# Mutating a minibinder against a Labrys DUF3313 protein

Our target is the DUF3313 domain-containing protein from Labrys.

Target sequence: MTSGHVGRRGFLAIGAGLLLTGCATSYADNPAIPVIRRVQVSGSGNLWLQRMPPYLQRNLVRQLGSRYQPGAKGGATLSVALTDISFPVDSDGGLISIDSVDTLDGRVTLLSSSGGVIKSFPLFATTSSVDAAPEVPDPTPRRYDWLASSYAHWLLSKLV

Starting binder: QKKFNPNQPKSDNERFILMMYENIEEIREFKAENDPGDEDAKRKIRKSARRLLRLLKKQAKQVEDPEFFEDFDDIEEQLLELAQ

Modelled complex:
């Protein structure tokens, strides 16, 4: 790698995520995933956790593809309770380019149509930060979406 | 060690491993750009390496496939060296 290095926000961390976007395994339409009639995401506590749910819900629906069938009789509920999130912007004691890893933690529960728990597990996901800038403390919509996409992808890999 | 193609990672574990190595490389580049005796640079390096170690420990709890254990051990070893 020969371009743009340390200390740049836009230096990529082009990183693993961006250089490899065309190569990620798709779990859409995978019959090992039960039909999902409902996706529920919750987050409480800090503002970042309160704002993440719509992004994660959208990414889960998109990545489920045909396995998401809203209202389907007999379909399962995919429930995610988010518990921790980090969008580092801390320049005190750390390096901005090195601290450009975003994290999201939660508990995933897959419920049958009768409300019984089919599967439940904690899930932690990371991704390279996007749009991280020390002068802009609030994460952009793109930064939320990028982390949510990674979490959703990791989540579906655990259902297969 | 060539357990997977780093240009085409197929799993989320492979993606995580690539991200960790790229961050380690960034720390090493920062270290090379600073005087070995620069105490402020050393503190920043240690803090960043320790943050990555915490991420590694959390991810390791989710890793079930033994094919990734050697990469996780190698990443840990490198981060411990940087965190000195």
């Amino acid at each position: 790698m020969t371009s743009g290095h340390v200390g740049r926000r836009g230096f990529l961390a082009i990183g693993a995520g961006l250089l490899l976007t065309g190569c990620a395994t798709s779990y859409a339409d995978n019959p090992a995933i039960p039909v999902i009639r409902r996706v529920q995401v919750s987050g409480s506590g800090n503002l970042w956790l309160q704002r993440m749910p719509p992004y994660l819900q959208r990414n889960l629906v998109r990545q489920l593809g045909s396995r998401y069938q809203p209202g389907a009789k007999g379909g399962a509920t995919l429930s995610v309770a988010l518990t921790d999130i980090s969008f580092p912007v801390d320049s005190d004691g750390g390096l901005i380019s090195i601290d450009s890893v975003d994290t999201l933690d939660g508990r995933v529960t897959l419920l049958s149509s009768s409300g019984g728990v089919i599967k439940s597990f904690p899930l932690f996901a990371t991704t390279s930060s996007v749009d991280a800038a020390p002068e802009v403390p609030d994460p952009t919509p793109r930064r939320y979406d990028w982390l949510a996409s990674s979490y959703a992808h990791w989540l579906l890999s655990k259902l297969v | 060690q060539k357990k997977f193609n780093p240009n085409q990672p197929k799993s989320d574990n492979e993606r995580f491993i690539l991200m960790m190595y790229e961050n380690i490389e960034e720390i090493r580049e920062f270290k090379a750009e600073n005087d070995p005796g620069d105490e402020d640079a050393k503190r920043k390096i240690r803090k960043s390496a320790r943050r990555l170690l915490r991420l590694l420990k959390k991810q390791a709890k989710q890793v079930e496939d033994p094919e990734f254990f050697e990469d996780f051990d190698d990443i840990e070893e490198q981060l411990l060296e940087l965190a000195q």

Every structure and binding outcome here is predicted, not measured.

## 1. E22M and K58F

We begin with binder Glu22, in helix 1, which touches target Gly15, and binder Lys58, in helix 2, which salt-bridges target Asp105 and leans on Phe124. Carrying E22M and K58F, the binder is predicted to bind far worse than the start, which remains our working design. No reliable pose emerges. The lost charge pair is one suspect.

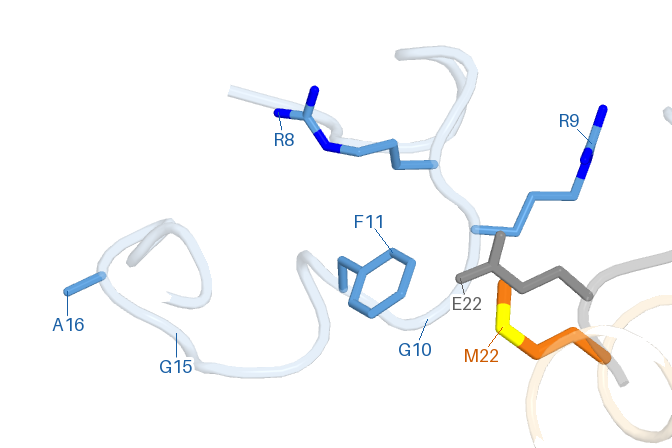
E22M near target Gly15 and Ala16, with the old side chain gray, the new orange and the target blue. Each close-up shows one of several predicted models, with close polar atoms joined by dashes; the text goes by what most predictions agree on, which may be fewer bonds.

## 2. K47T and Q62F

In helix 2, Lys47 hydrogen-bonds to target Asp92's backbone, while Gln62 bonds to target Phe124's backbone and touches Leu123 and Phe124. The K47T/Q62F mutant is predicted to be less able to bind. Its placement is uncertain, perhaps because phenylalanine cannot supply glutamine's hydrogen bond.

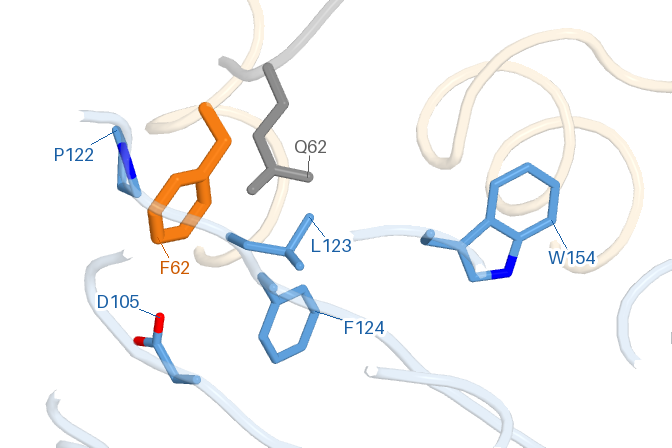
Q62F beside target Leu123 and Phe124.

## 3. E29I and Q59E

Glu29, in helix 1, has no lasting contact; Gln59, in helix 2, rests against target Trp154. E29I with Q59E is expected to lower affinity. We get no dependable pose, though a negative charge may sit poorly against that tryptophan.

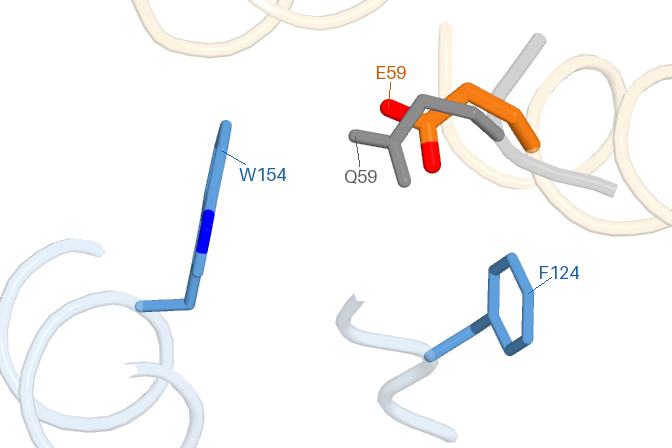
Q59E with target Phe124 and Trp154.

## 4. L52I and L55F

Now take two helix 2 leucines: Leu52 grazes target Val101, and Leu55 covers target Val101 and Phe124. With L52I and L55F, modelled binding is about like the working design's, so we keep neither. Ile52 brushes target Ile98 and Phe55 adds target Thr103. Contacts lost elsewhere, with target Ser157 and Trp154, may offset that gain.

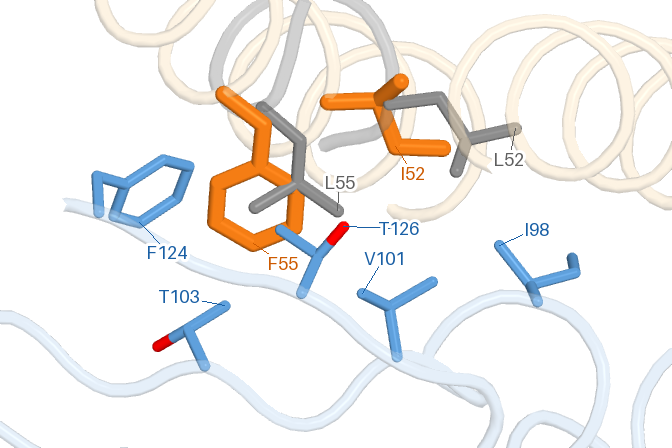
L55F and L52I among target Ile98, Val101, Thr103 and Phe124.

## 5. E22K and E81Y

Back to binder Glu22, against target Gly15, paired with Glu81, which has no steady contact from helix 3. The E22K/E81Y mutant is predicted to be far better able to bind, and becomes our working design.

Lys22 just reaches target Asp99, and Tyr81 finds no partner. Binder Pro9 and Arg15 gain hydrogen bonds to the backbones of target Ala24 and Thr126, respectively, while some other contacts go. Reversing the charge near an aspartate plausibly helps, but we cannot separate the two mutations.

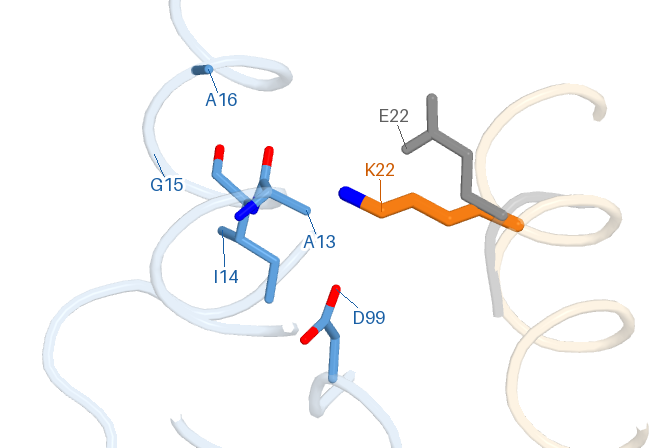
E22K with target Gly15 and Asp99.

## 6. K47N and L55I

Binder Lys47 now only skims target Asp92, and Leu55 sits on target Val101 and Thr103. K47N with L55I is expected to raise affinity, and we carry both forward. Asn47 makes no steady contact, Ile55 also reaches target Phe124, and binder Arg51 settles against target Pro88. Isoleucine's branching may fit this largely nonpolar patch better.

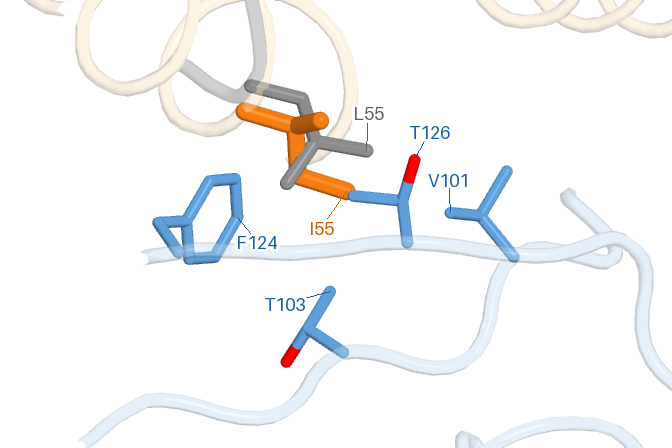
L55I against target Val101, Thr103 and Phe124.

## 7. R51I and Q62N

Arg51, in helix 2, is busy: it salt-bridges target Asp99, touches Pro88, and hydrogen-bonds to Ser86 and Val101's backbone. Binder Gln62 bonds to target Phe124 and Lys158. Carrying R51I and Q62N, the binder is computed to bind far worse, with no trustworthy pose. Isoleucine cannot sustain that polar network, and asparagine may be too short to replace glutamine.

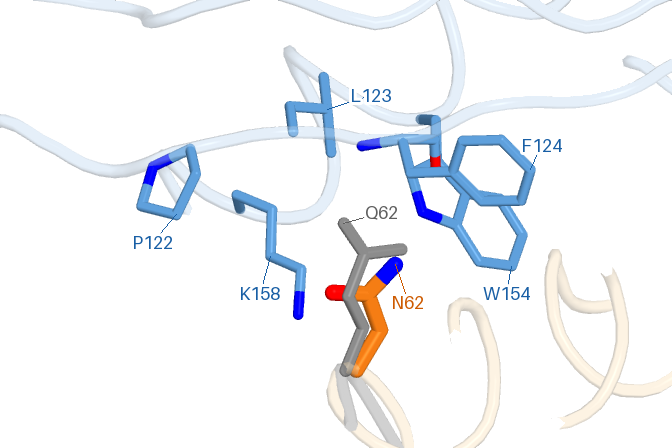
Q62N laid onto the earlier pose, near target Phe124 and Lys158.

## 8. D12L and F30L

In helix 1, Asp12 hydrogen-bonds to target His153 and touches Trp154, while Phe30 meets target Ile98. The D12L/F30L mutant is predicted to be about as able to bind, and is not kept. The pose shifts: Leu12 still touches both rings, and Phe30's replacement meets target Leu95 and Ile96. Nonpolar contact may compensate for the missing hydrogen bond.

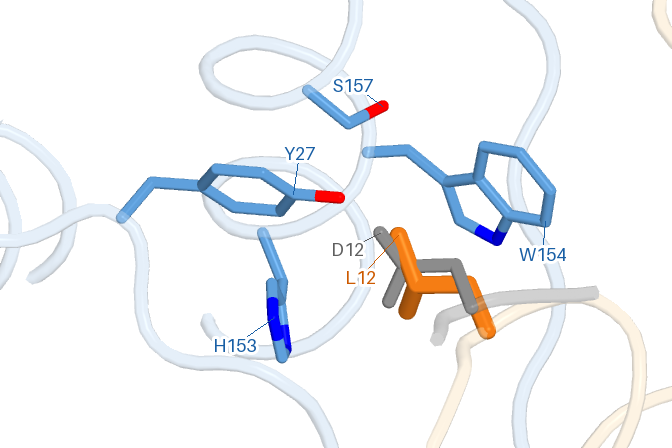
D12L beside target His153 and Trp154.

## 9. E26T and K58F

Glu26, in helix 1, grazes target Ser100; Lys58 still holds target Asp105 and Phe124. E26T with K58F is expected to lower affinity sharply, and the binder cannot be placed reliably. K58F has now fared this way with two different partners, which points toward the lost salt bridge.

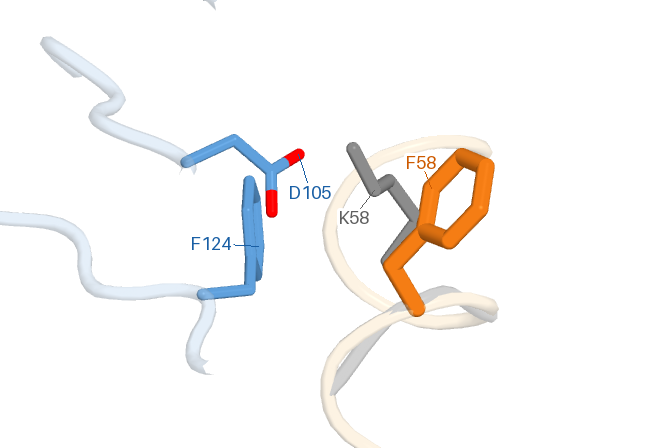
K58F laid onto the earlier pose, with target Asp105 and Phe124.

## 10. R43G and I55F

Arg43, in helix 2, has no steady partner; Ile55 spans target Val101, Thr103 and Phe124. With R43G and I55F, modelled binding is far worse. Phe55 keeps those neighbours, but the binder shifts and its Arg51 loses target Pro88 and Val101. Phenylalanine was tolerated in mutant 4, so bulk alone is a weak explanation; glycine may loosen the helix.

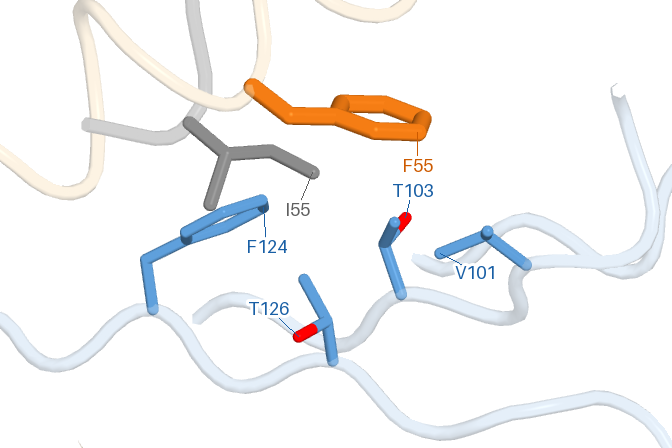
I55F over target Val101, Thr103 and Phe124.

## 11. N47K and R51K

Binder Asn47 has no steady contact, while Arg51 holds its network around target Asp99. The N47K/R51K mutant is predicted to be far less able to bind. In a shifted pose, Lys47 touches target Gly93 and Lys51 keeps only the salt bridge. Charge alone seems insufficient, as arginine's flat, branched tip can serve several partners at once.

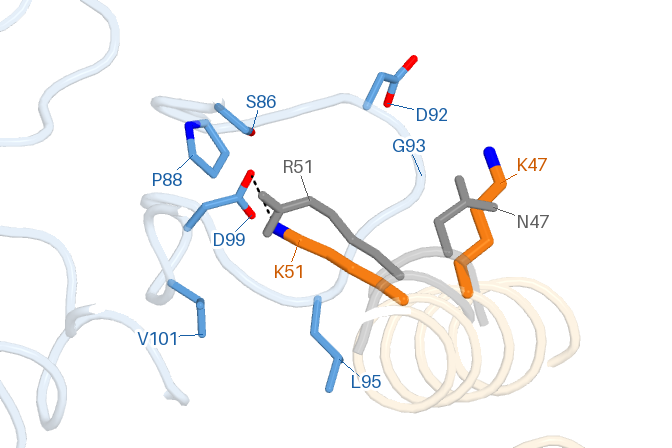
R51K and N47K with target Ser86, Pro88, Gly93 and Asp99.

## 12. R15A and L52G

Arg15, in helix 1, hydrogen-bonds to target Ser150, and Leu52 brushes target Val101. R15A with L52G is expected to lower affinity greatly. Ala15 loses contact, Gly52 grazes target Ile98, and the binder moves, gaining bonds to target Ser97 and Ile98 but shedding contacts with Thr25, Val101 and Thr127. Either the missing arginine or a floppier helix 2 could be responsible.

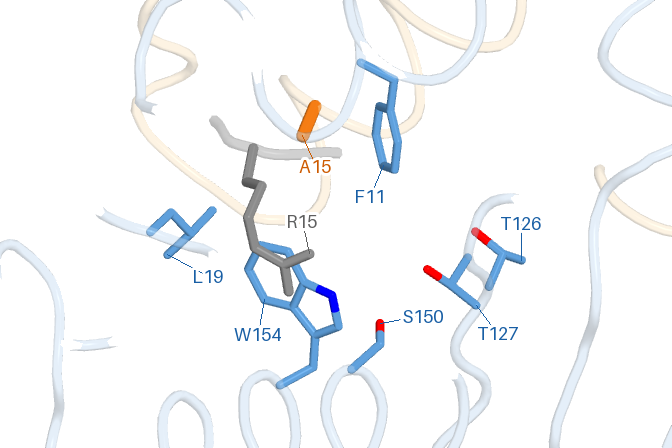
R15A near target Thr126 and Ser150.

## 13. F16I and I27T

Along helix 1, Phe16 skims target Thr126 and Ile27 presses on target Ile98. Carrying F16I and I27T, the binder is predicted to bind far worse. Ile16 meets target Trp154, which binder Gln59 leaves, and Thr27 turns to target Leu95. Smaller or more polar side chains may weaken this hydrophobic face.

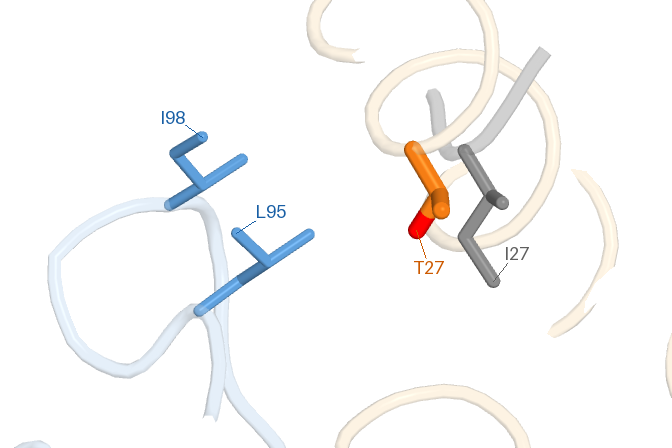
I27T with target Leu95 and Ile98.

## 14. N47K and S48A

Beside the unpartnered Asn47 in helix 2, Ser48 lightly touches target Ile98 and Asp99. The N47K/S48A mutant is predicted to be better able to bind, and becomes the working design. The restored Lys47 has no steady contact, while Ala48 nestles against target Ile98. Alanine favours helices and suits a nonpolar neighbour, which may help, though neither mutation is tested alone.

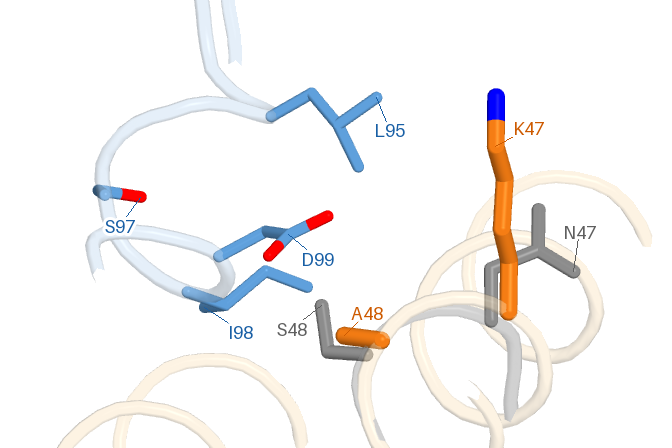
S48A and N47K near target Ile98 and Asp99.

## 15. S11N and R51E

Ser11, in the loop before helix 1, grazes target Cys23; Arg51 retains its network around target Asp99. S11N with R51E is expected to lower affinity. Asn11 brushes target Cys23 and Thr25, while Glu51 loses all steady contact, probably repelled by the aspartate. The shifted pose gains contacts elsewhere, which may cushion the loss.

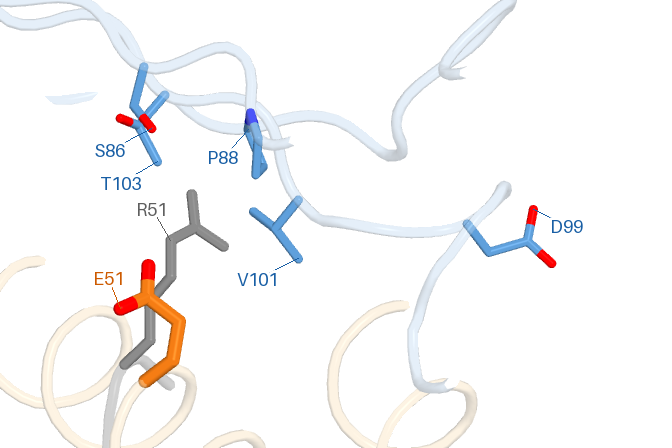
R51E with target Ser86, Pro88 and Asp99.

## 16. F16Y and K58G

Binder Phe16 now rests on target Thr126, and Lys58 pairs with target Asp105 alongside Phe124. With F16Y and K58G, computed binding is far worse, and no convincing pose appears. Again we remove the salt bridge, although glycine's flexibility or tyrosine's hydroxyl could contribute.

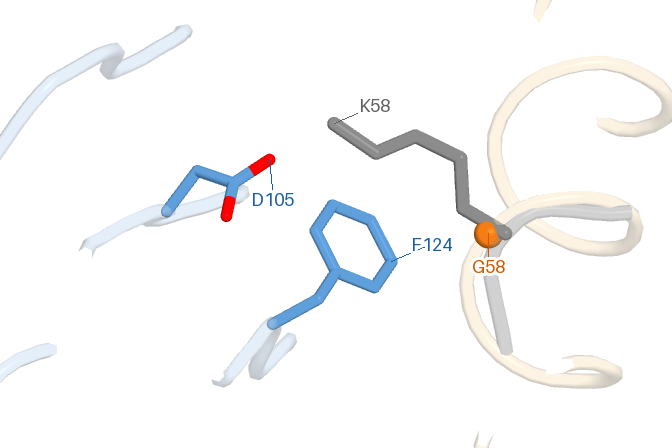
K58G laid onto the earlier pose, beside target Asp105 and Phe124.

## What this target wants

Our best design is mutant 14, predicted to bind far better than the start, with a confidently modelled interface. It carries E22K, S48A, L55I and E81Y.

Final binder: QKKFNPNQPKSDNERFILMMYKNIEEIREFKAENDPGDEDAKRKIRKAARRLLRILKKQAKQVEDPEFFEDFDDIEEQLLYLAQ

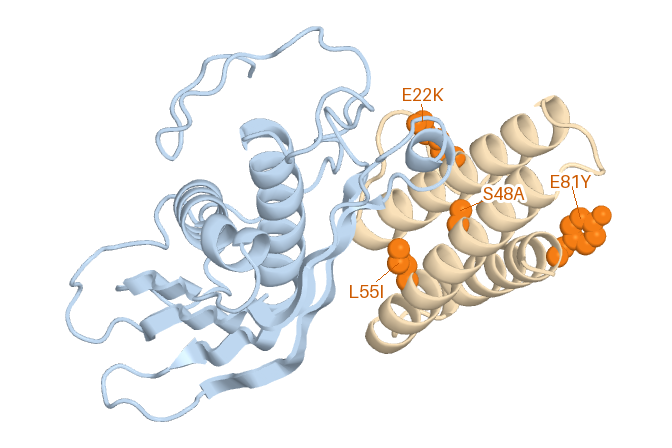
The final complex, target pale blue and binder pale orange, with side chains that differ from the start as orange spheres.

So what do the predictions favour? Since mutations come in pairs, our reading is an inference. First, two positive anchors on binder helix 2: Arg51 for target Asp99 and its neighbours, and Lys58 for target Asp105. Second, fitted nonpolar side chains: binder Ile27 and Ala48 on target Ile98, and binder Ile55 across target Val101, Thr103 and Phe124. Third, long polar side chains: binder Arg15 for target Thr126 and Ser150, Gln59 against target Trp154, and Gln62 for target Phe124's backbone. Phenylalanine at binder position 16 and lysine at 22 also appear preferred, while 12 and 30 tolerate leucine.

The predictions argue against replacing either anchor, even Arg51 with lysine, against putting acidic side chains near target Asp99, and against introducing glycine into helix 2.